Researcher: The binder covers a mostly helical surface, edged by loops, on a DinB-like domain-containing protein from Spirochaetota.

The target sequence is MQTIPEAVFDLIDREFNGKSWNGPSFMATLDKLSPTEAASRATWEGYSAWEIANHCATCKLIMLTDLGQTLPEWPYDADKQFPAPTDVTSAAWERDKNLYSLIHARCLATLRALSPEQLAQPMPTWKAPWLEIIVWLTTHDAFHGAQLRSMGLPTLKAKKHE

The starting minibinder, of 81 residues, is SSSSSFESLFSGDDSREVVYIIRILSLIAQLQQIFSQLKKISKSDDDSEEVREHKQDLFEQIKRLFNLLDKYIELLEKLIS

This is the structural model for those sequences.
Amino acid sequence: MQTIPEAVFDLIDREFNGKSWNGPSFMATLDKLSPTEAASRATWEGYSAWEIANHCATCKLIMLTDLGQTLPEWPYDADKQFPAPTDVTSAAWERDKNLYSLIHARCLATLRALSPEQLAQPMPTWKAPWLEIIVWLTTHDAFHGAQLRSMGLPTLKAKKHE
Amino acid sequence: SSSSSFESLFSGDDSREVVYIIRILSLIAQLQQIFSQLKKISKSDDDSEEVREHKQDLFEQIKRLFNLLDKYIELLEKLIS
Repeated sequence: MQTIPEAVFDLIDREFNGKSWNGPSFMATLDKLSPTEAASRATWEGYSAWEIANHCATCKLIMLTDLGQTLPEWPYDADKQFPAPTDVTSAAWERDKNLYSLIHARCLATLRALSPEQLAQPMPTWKAPWLEIIVWLTTHDAFHGAQLRSMGLPTLKAKKHE
Repeated sequence: SSSSSFESLFSGDDSREVVYIIRILSLIAQLQQIFSQLKKISKSDDDSEEVREHKQDLFEQIKRLFNLLDKYIELLEKLIS
């Protein structure tokens, strides 16, 4: 059985919260948004940035649950895939961004510790080997980061034609 | 049973192959997202200036992502050849 090179985990982490190699990182994108803009559903996607960010964290919480880990306190319905904020304030936005970072760090630490035997085992909820789930994780934050930057939020629009 | 399995991505000593492959996969995932948006908006009869400007912005992002993708494919070709 193969081990996962540390470079893979480094890439997952850089896409989330580092200097991204193909644009801003996921958290750098969120950090540009006020709570009001993050909560706005006036987007081409019909989701708010806050809902999309909550979705990315929810996916990592599912992974932590399937890895038998104790979850951090999560203020949203565990069954919702895109939970919406109920409190549109700077305090709530900062709380949730801190939760995204905490959840991400715990998820990566747990995945780094998996043995080759564990990597070959299926994730209970998604029915694919943990190795395949980790590869999927290398792209998921980038996928939604592209969504955030392209769905019409004025603060996130790219510079035109140059 | 097969050495061509997904696990063969991690068999080399040169982690640059893995890095370039993961970057390519990430760019493909970003393109999938942008194409999904473009497909949804193109099914509408809405021909407003706002819709046309958004389509143009999506095409500009597609062009940037393809340029990056081309660069990483070239790097992978040089590394493997």

How do they meet?

Modeller: The binder's first helix runs from target L11, across F143 and A146, to E45. Its second helix reaches target W21, W44 and S150. All structures and outcomes here are computed, not measured. Each round mutates the incumbent, the best binder so far.

Researcher: Does F6M/Q30H/Q56A make a better binder?

Modeller: No, it is predicted to be far worse. F6 originally rests on target L131 and Q30 on target A142 and A146, while Q56 has no stable contact. The variant cannot be placed reliably, so the cause stays open.

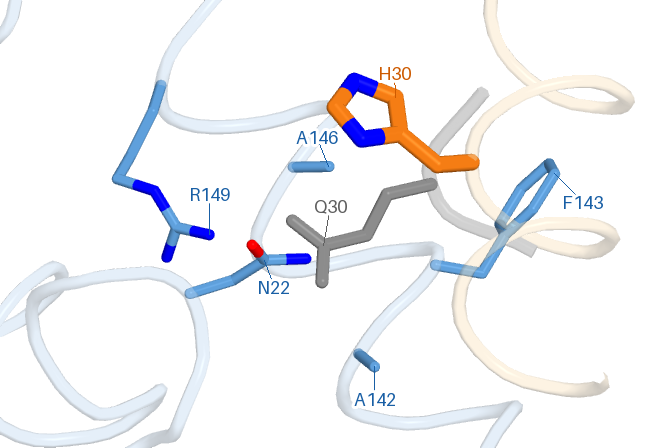
Q30H is shown with target N22, A142 and A146, with the old side chain gray, the new one orange and target residues blue. Here and below, any dashes link polar atoms that lie close in one sampled model; the description keeps to bonds found in a majority of the models.

Researcher: Is Q37V predicted to strengthen or weaken binding?

Modeller: To weaken it. Q37, in the first helix, lies against target E45 and hydrogen-bonds to target S150. Valine keeps only the E45 contact, and its side chain cannot hydrogen-bond, which probably explains the decline.

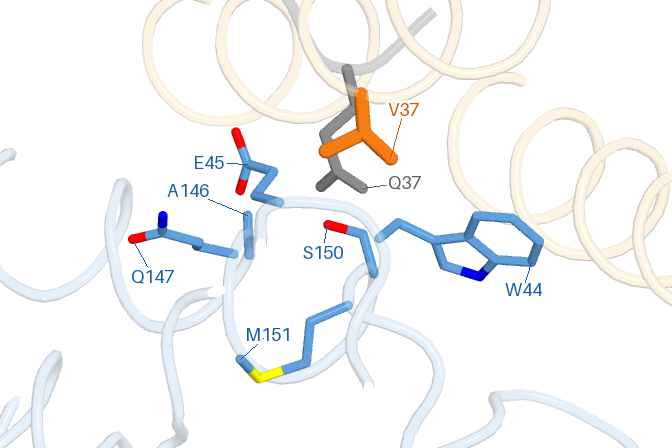
Q37V is shown with target E45 and S150.

Researcher: Were the binder to carry V18M, how would it fare?

Modeller: Likely worse than the incumbent. V18, in the first helix, only grazes target V8, whereas methionine settles against target P5 and V8. The added contact leaves the result unexplained.

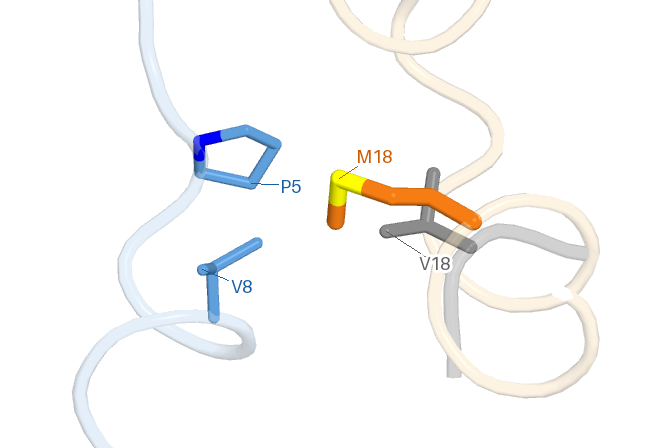
V18M appears with target P5 and V8.

Researcher: Does L25H improve the binder?

Modeller: No, the prediction is far worse. L25, in the first helix, brushes target V135 and T139. Histidine finds no lasting partner and the binder sits differently, so a more polar ring may disturb packing here.

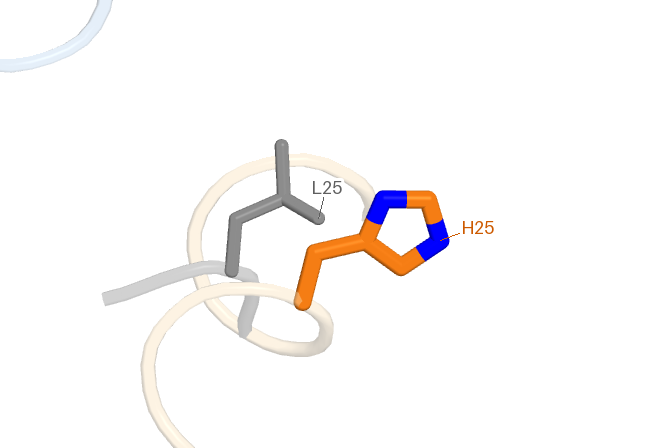
L25H is shown with the old binder laid onto the new pose and no target residue close enough to draw.

Researcher: Should L25V/Q61K/L68D strengthen or weaken binding?

Modeller: It is predicted to weaken it greatly. V25 now leans on target T139, K61 still meets target S150, and D68 loses leucine's light touch on target N22. New charges on the second helix may be costly, but no mutation is isolated.

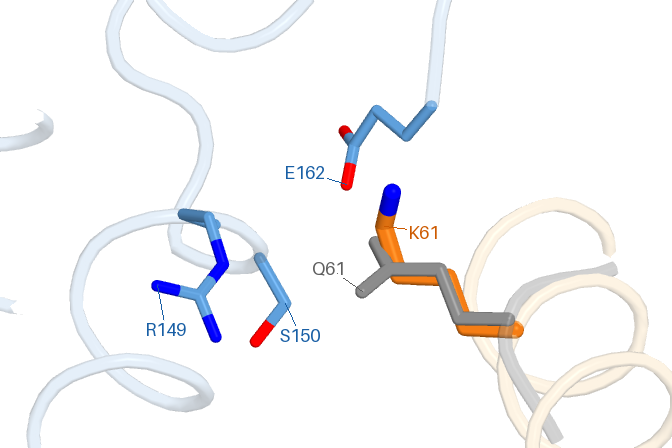
Q61K is shown with target R149, S150 and E162.

Researcher: How would Q37N fare against the incumbent?

Modeller: Likely far worse. Asparagine keeps the amide but is a carbon shorter, and it hydrogen-bonds to target E45 instead of S150. Reach seems to matter as well as polarity.

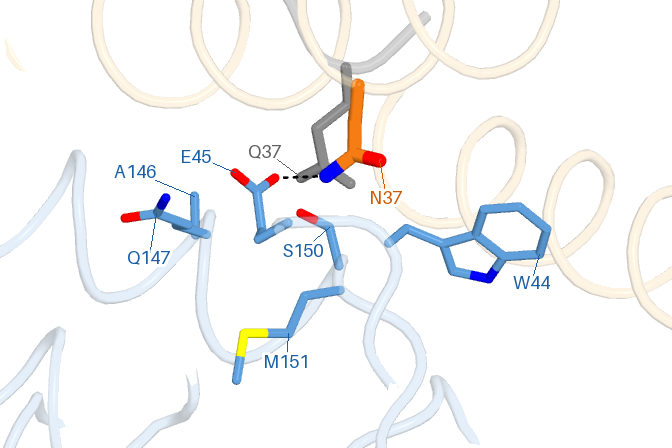
Q37N appears with target E45 and S150.

Researcher: Does I34T make a better binder?

Modeller: No, a far worse one, as modelled. I34, in the first helix, covers target A146. Smaller, polar threonine loses that contact, and binder Q61 leaves target S150. The alanine's methyl group probably prefers a nonpolar neighbor.

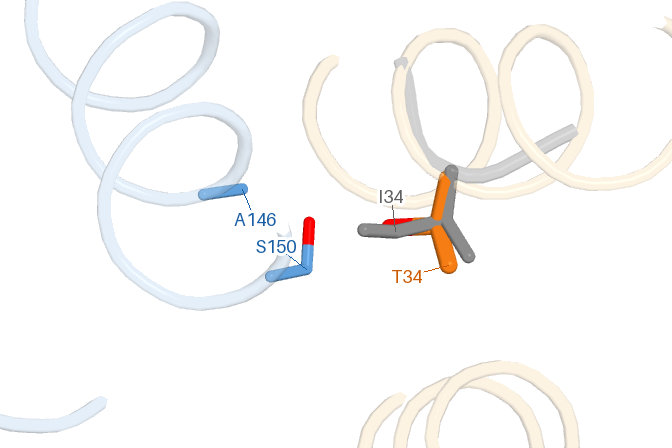
I34T is shown with target A146 and S150.

Researcher: Is E7V/Q37V/H54K expected to strengthen or weaken binding?

Modeller: To weaken it sharply. In the incumbent, E7 meets target Q2 and L131, Q37 bonds to target S150, and H54 rests on target W44. No dependable arrangement emerges for the variant. Q37V hurts alone, but the others' shares are unknown.

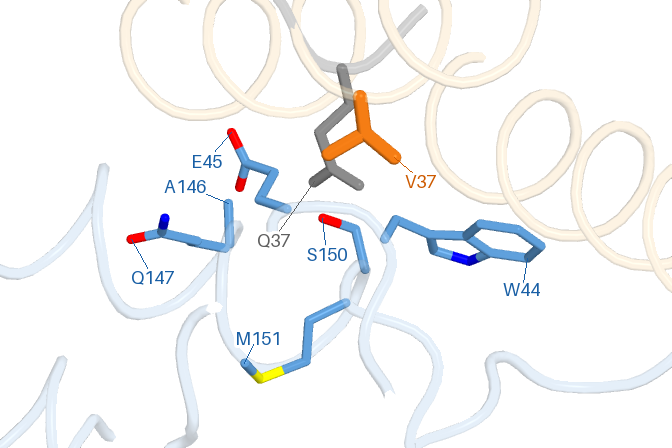
Q37V is shown with target W44, E45 and S150.

Researcher: How would the binder do with L25P/Q30N/Q32Y?

Modeller: Likely far worse. These first-helix positions originally face target T139, A142, F143 and A146, and their new contacts are uncertain. Proline may disrupt the helix, though its effect cannot be separated.

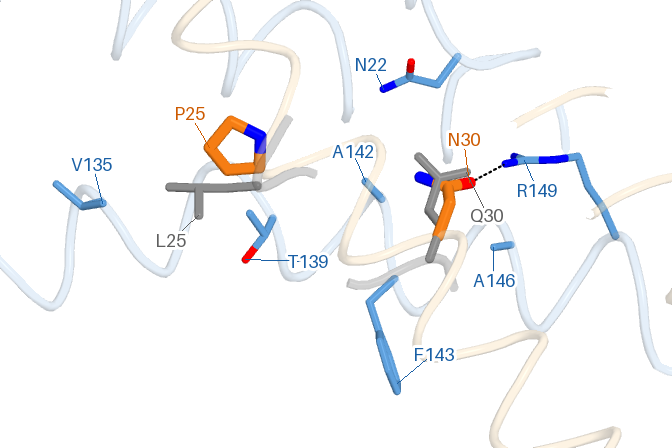
Q30N and L25P appear with target V135, T139, A142 and A146.

Researcher: Does E7D/I22A/E60M help?

Modeller: No, predicted binding is much worse. D7 keeps target Q2 but loses L131, and M60 newly skims target A158. Alanine hardly reaches target L11 and T138, which I22 covers, so lost hydrophobic packing plausibly contributes.

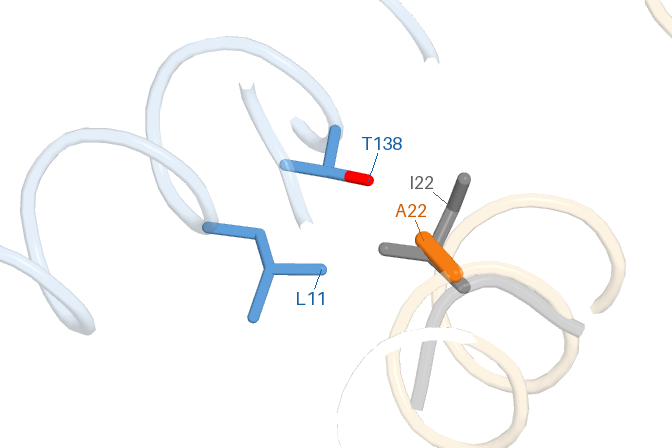
I22A is shown with target L11 and T138.

Researcher: Would R23F/E50Y/R64I strengthen or weaken binding?

Modeller: It is predicted to weaken it greatly. R23 lies on target W21, while E50 and R64 graze target W44 and A158 respectively. The variant's placement is too uncertain to suggest a cause.

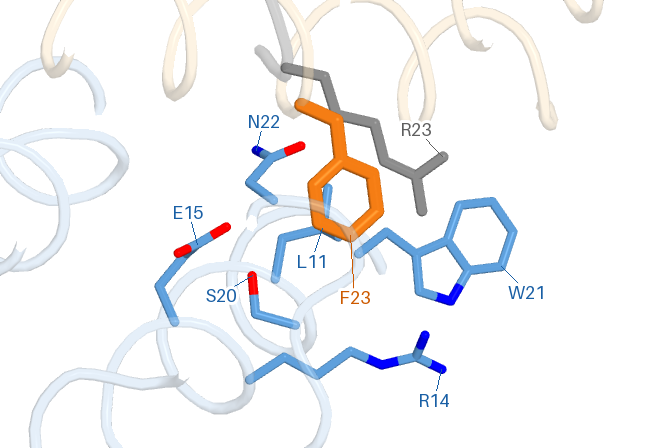
R23F appears with target L11, R14 and W21.

Researcher: How would R23S alone fare?

Modeller: Likely on par with the incumbent, which stays. Serine removes a positive charge near target R14, but gives up target W21 and only brushes L11 and N22. Less repulsion may offset less packing.

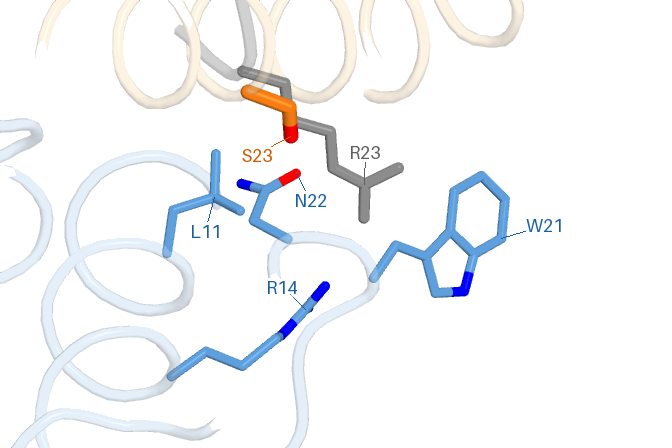
R23S is shown with target L11, R14, W21 and N22.

Researcher: Does S15V/K55R/Q61F make a better binder?

Modeller: Yes, by prediction, and it becomes the incumbent. V15 reaches target T3 and I4, where serine has no stable contact. On the second helix, F61 extends glutamine's contact with target S150 to A146 and R149, while position 55 stays off the target. Both new nonpolar side chains may help by burying more surface, but neither is tested alone.

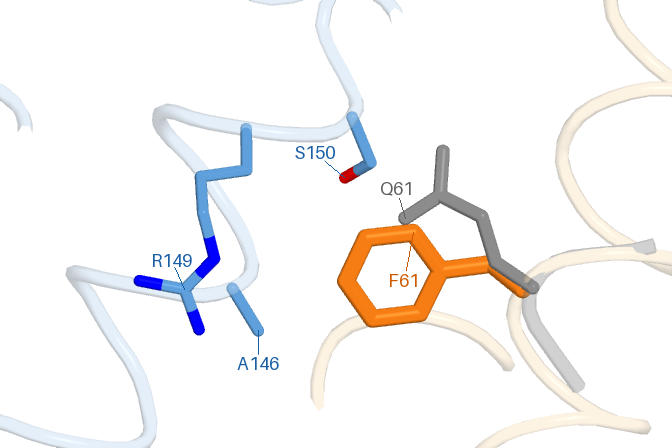
Q61F appears with target A146, R149 and S150.

Researcher: Is R23L/K40R/H54L predicted to strengthen or weaken binding?

Modeller: To weaken it. L23 retains target L11 and W21, R40 keeps the salt bridge to target E45 and adds W44, and L54 keeps target W44 and adds G152. However, binder Q37 loses its hydrogen bond to target S150, which may outweigh those gains.

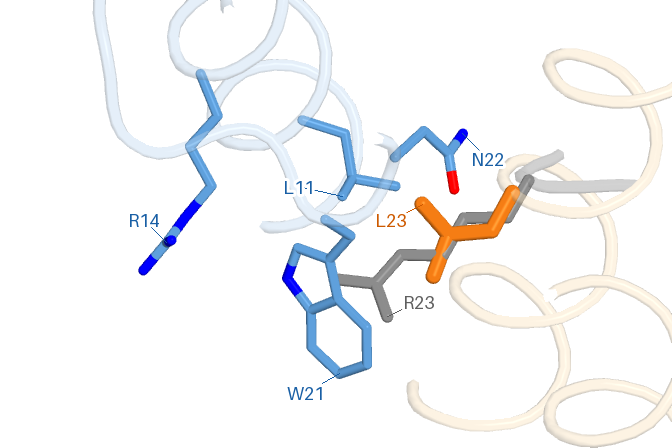
R23L is shown with target L11, R14 and W21.

Researcher: Were the binder to carry V18I/L25V/L65V, how would it compare?

Modeller: Likely worse. Position 18 still meets target I4, 25 still grazes target T139, and 65 remains off the interface. These unchanged contacts offer no explanation.

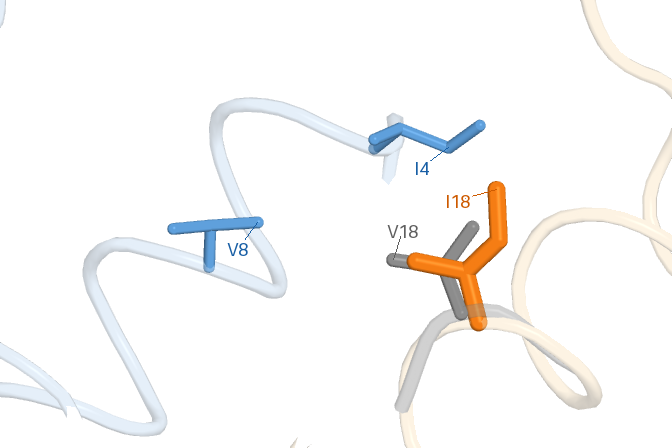
V18I appears with target I4 and V8.

Researcher: Does R23I improve the binder?

Modeller: Yes, it is predicted to, and it is carried forward. Isoleucine gives up target L11 but keeps W21, without putting a like charge beside target R14. Binder F6 also gains that tryptophan. Removing repulsion while retaining packing may be what serine misses. Leucine does both too, but it and phenylalanine come only with other mutations, which obscure their effects.

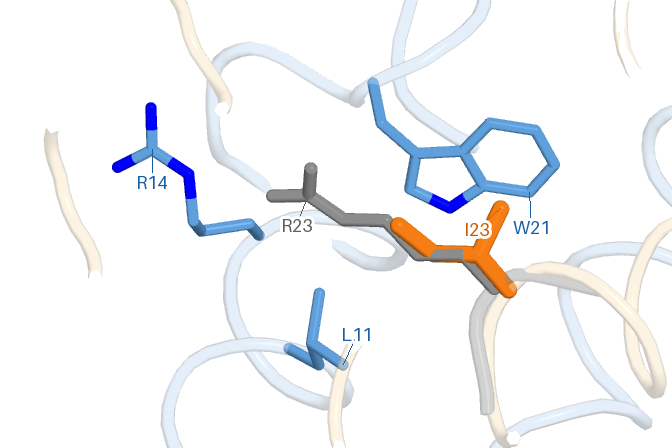
R23I is shown with target L11, R14 and W21.

Researcher: Should Q37M strengthen or weaken binding?

Modeller: It is predicted to weaken it. Methionine spreads over target W44, E45, S150 and M151, but loses glutamine's hydrogen bond to S150. Broader packing apparently cannot replace that bond.

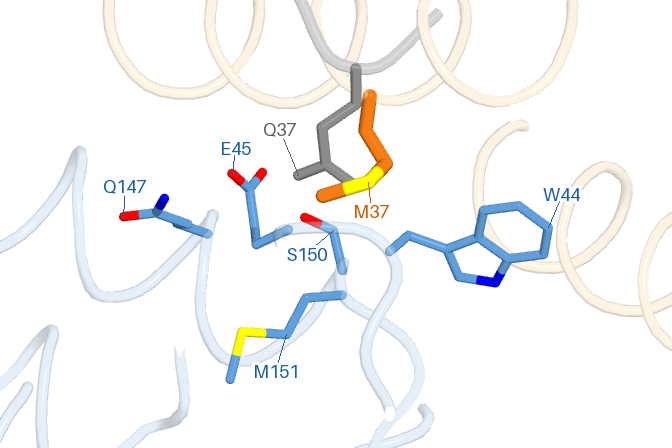
Q37M appears with target W44, E45, S150 and M151.

Researcher: How would V18L/S26A/L58F fare?

Modeller: Likely far worse. In the incumbent, V18 rests on target I4 and S26 on target W21, while L58 skims target S150. The variant has no trustworthy placement, so the responsible mutation is unclear.

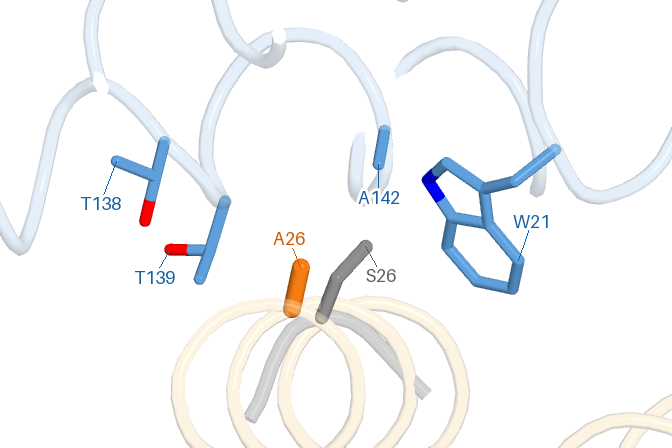
S26A is shown with target W21, T138, T139 and A142, with the variant laid onto the earlier design's pose.

Researcher: Which design is best overall?

Modeller: The one carrying S15V/R23I/K55R/Q61F, which has a confidently modelled interface and is predicted to bind better than the start.

Its sequence is SSSSSFESLFSGDDVREVVYIIIILSLIAQLQQIFSQLKKISKSDDDSEEVREHRQDLFEFIKRLFNLLDKYIELLEKLIS

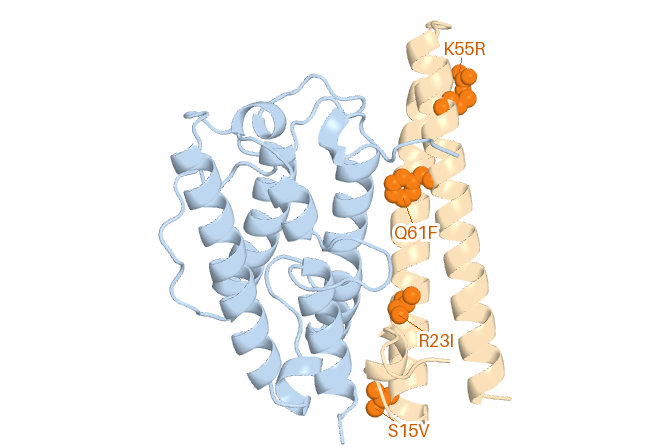
The whole final complex shows the target in pale blue, the binder in pale orange and side chains that differ from the start as orange spheres.

Researcher: What does this target want from a binder?

Modeller: The predictions favor nonpolar side chains early in the first helix: V15 and V18 on target I4, V19 and I22 on target L11, and I23 on target W21. Further along, they favor glutamine at 37, long enough to hydrogen-bond to target S150. Aromatic F61 covers target A146, R149 and S150, although its benefit, like that of V15, appears only in combination.

The modelled interface also rests on binder Q30 and Q33 around target A146, and binder I41, V51 and H54 around target W44. Opposite charges pair binder K40 with target E45, and binder D57 with target K157 and K160.

The predictions argue against a positive charge beside target R14, histidine at binder position 25, threonine at 34 and, less certainly, shrinking I22. They also discourage adding bulk merely for contact, since methionine at 18 or 37 touches more of the target yet fares worse.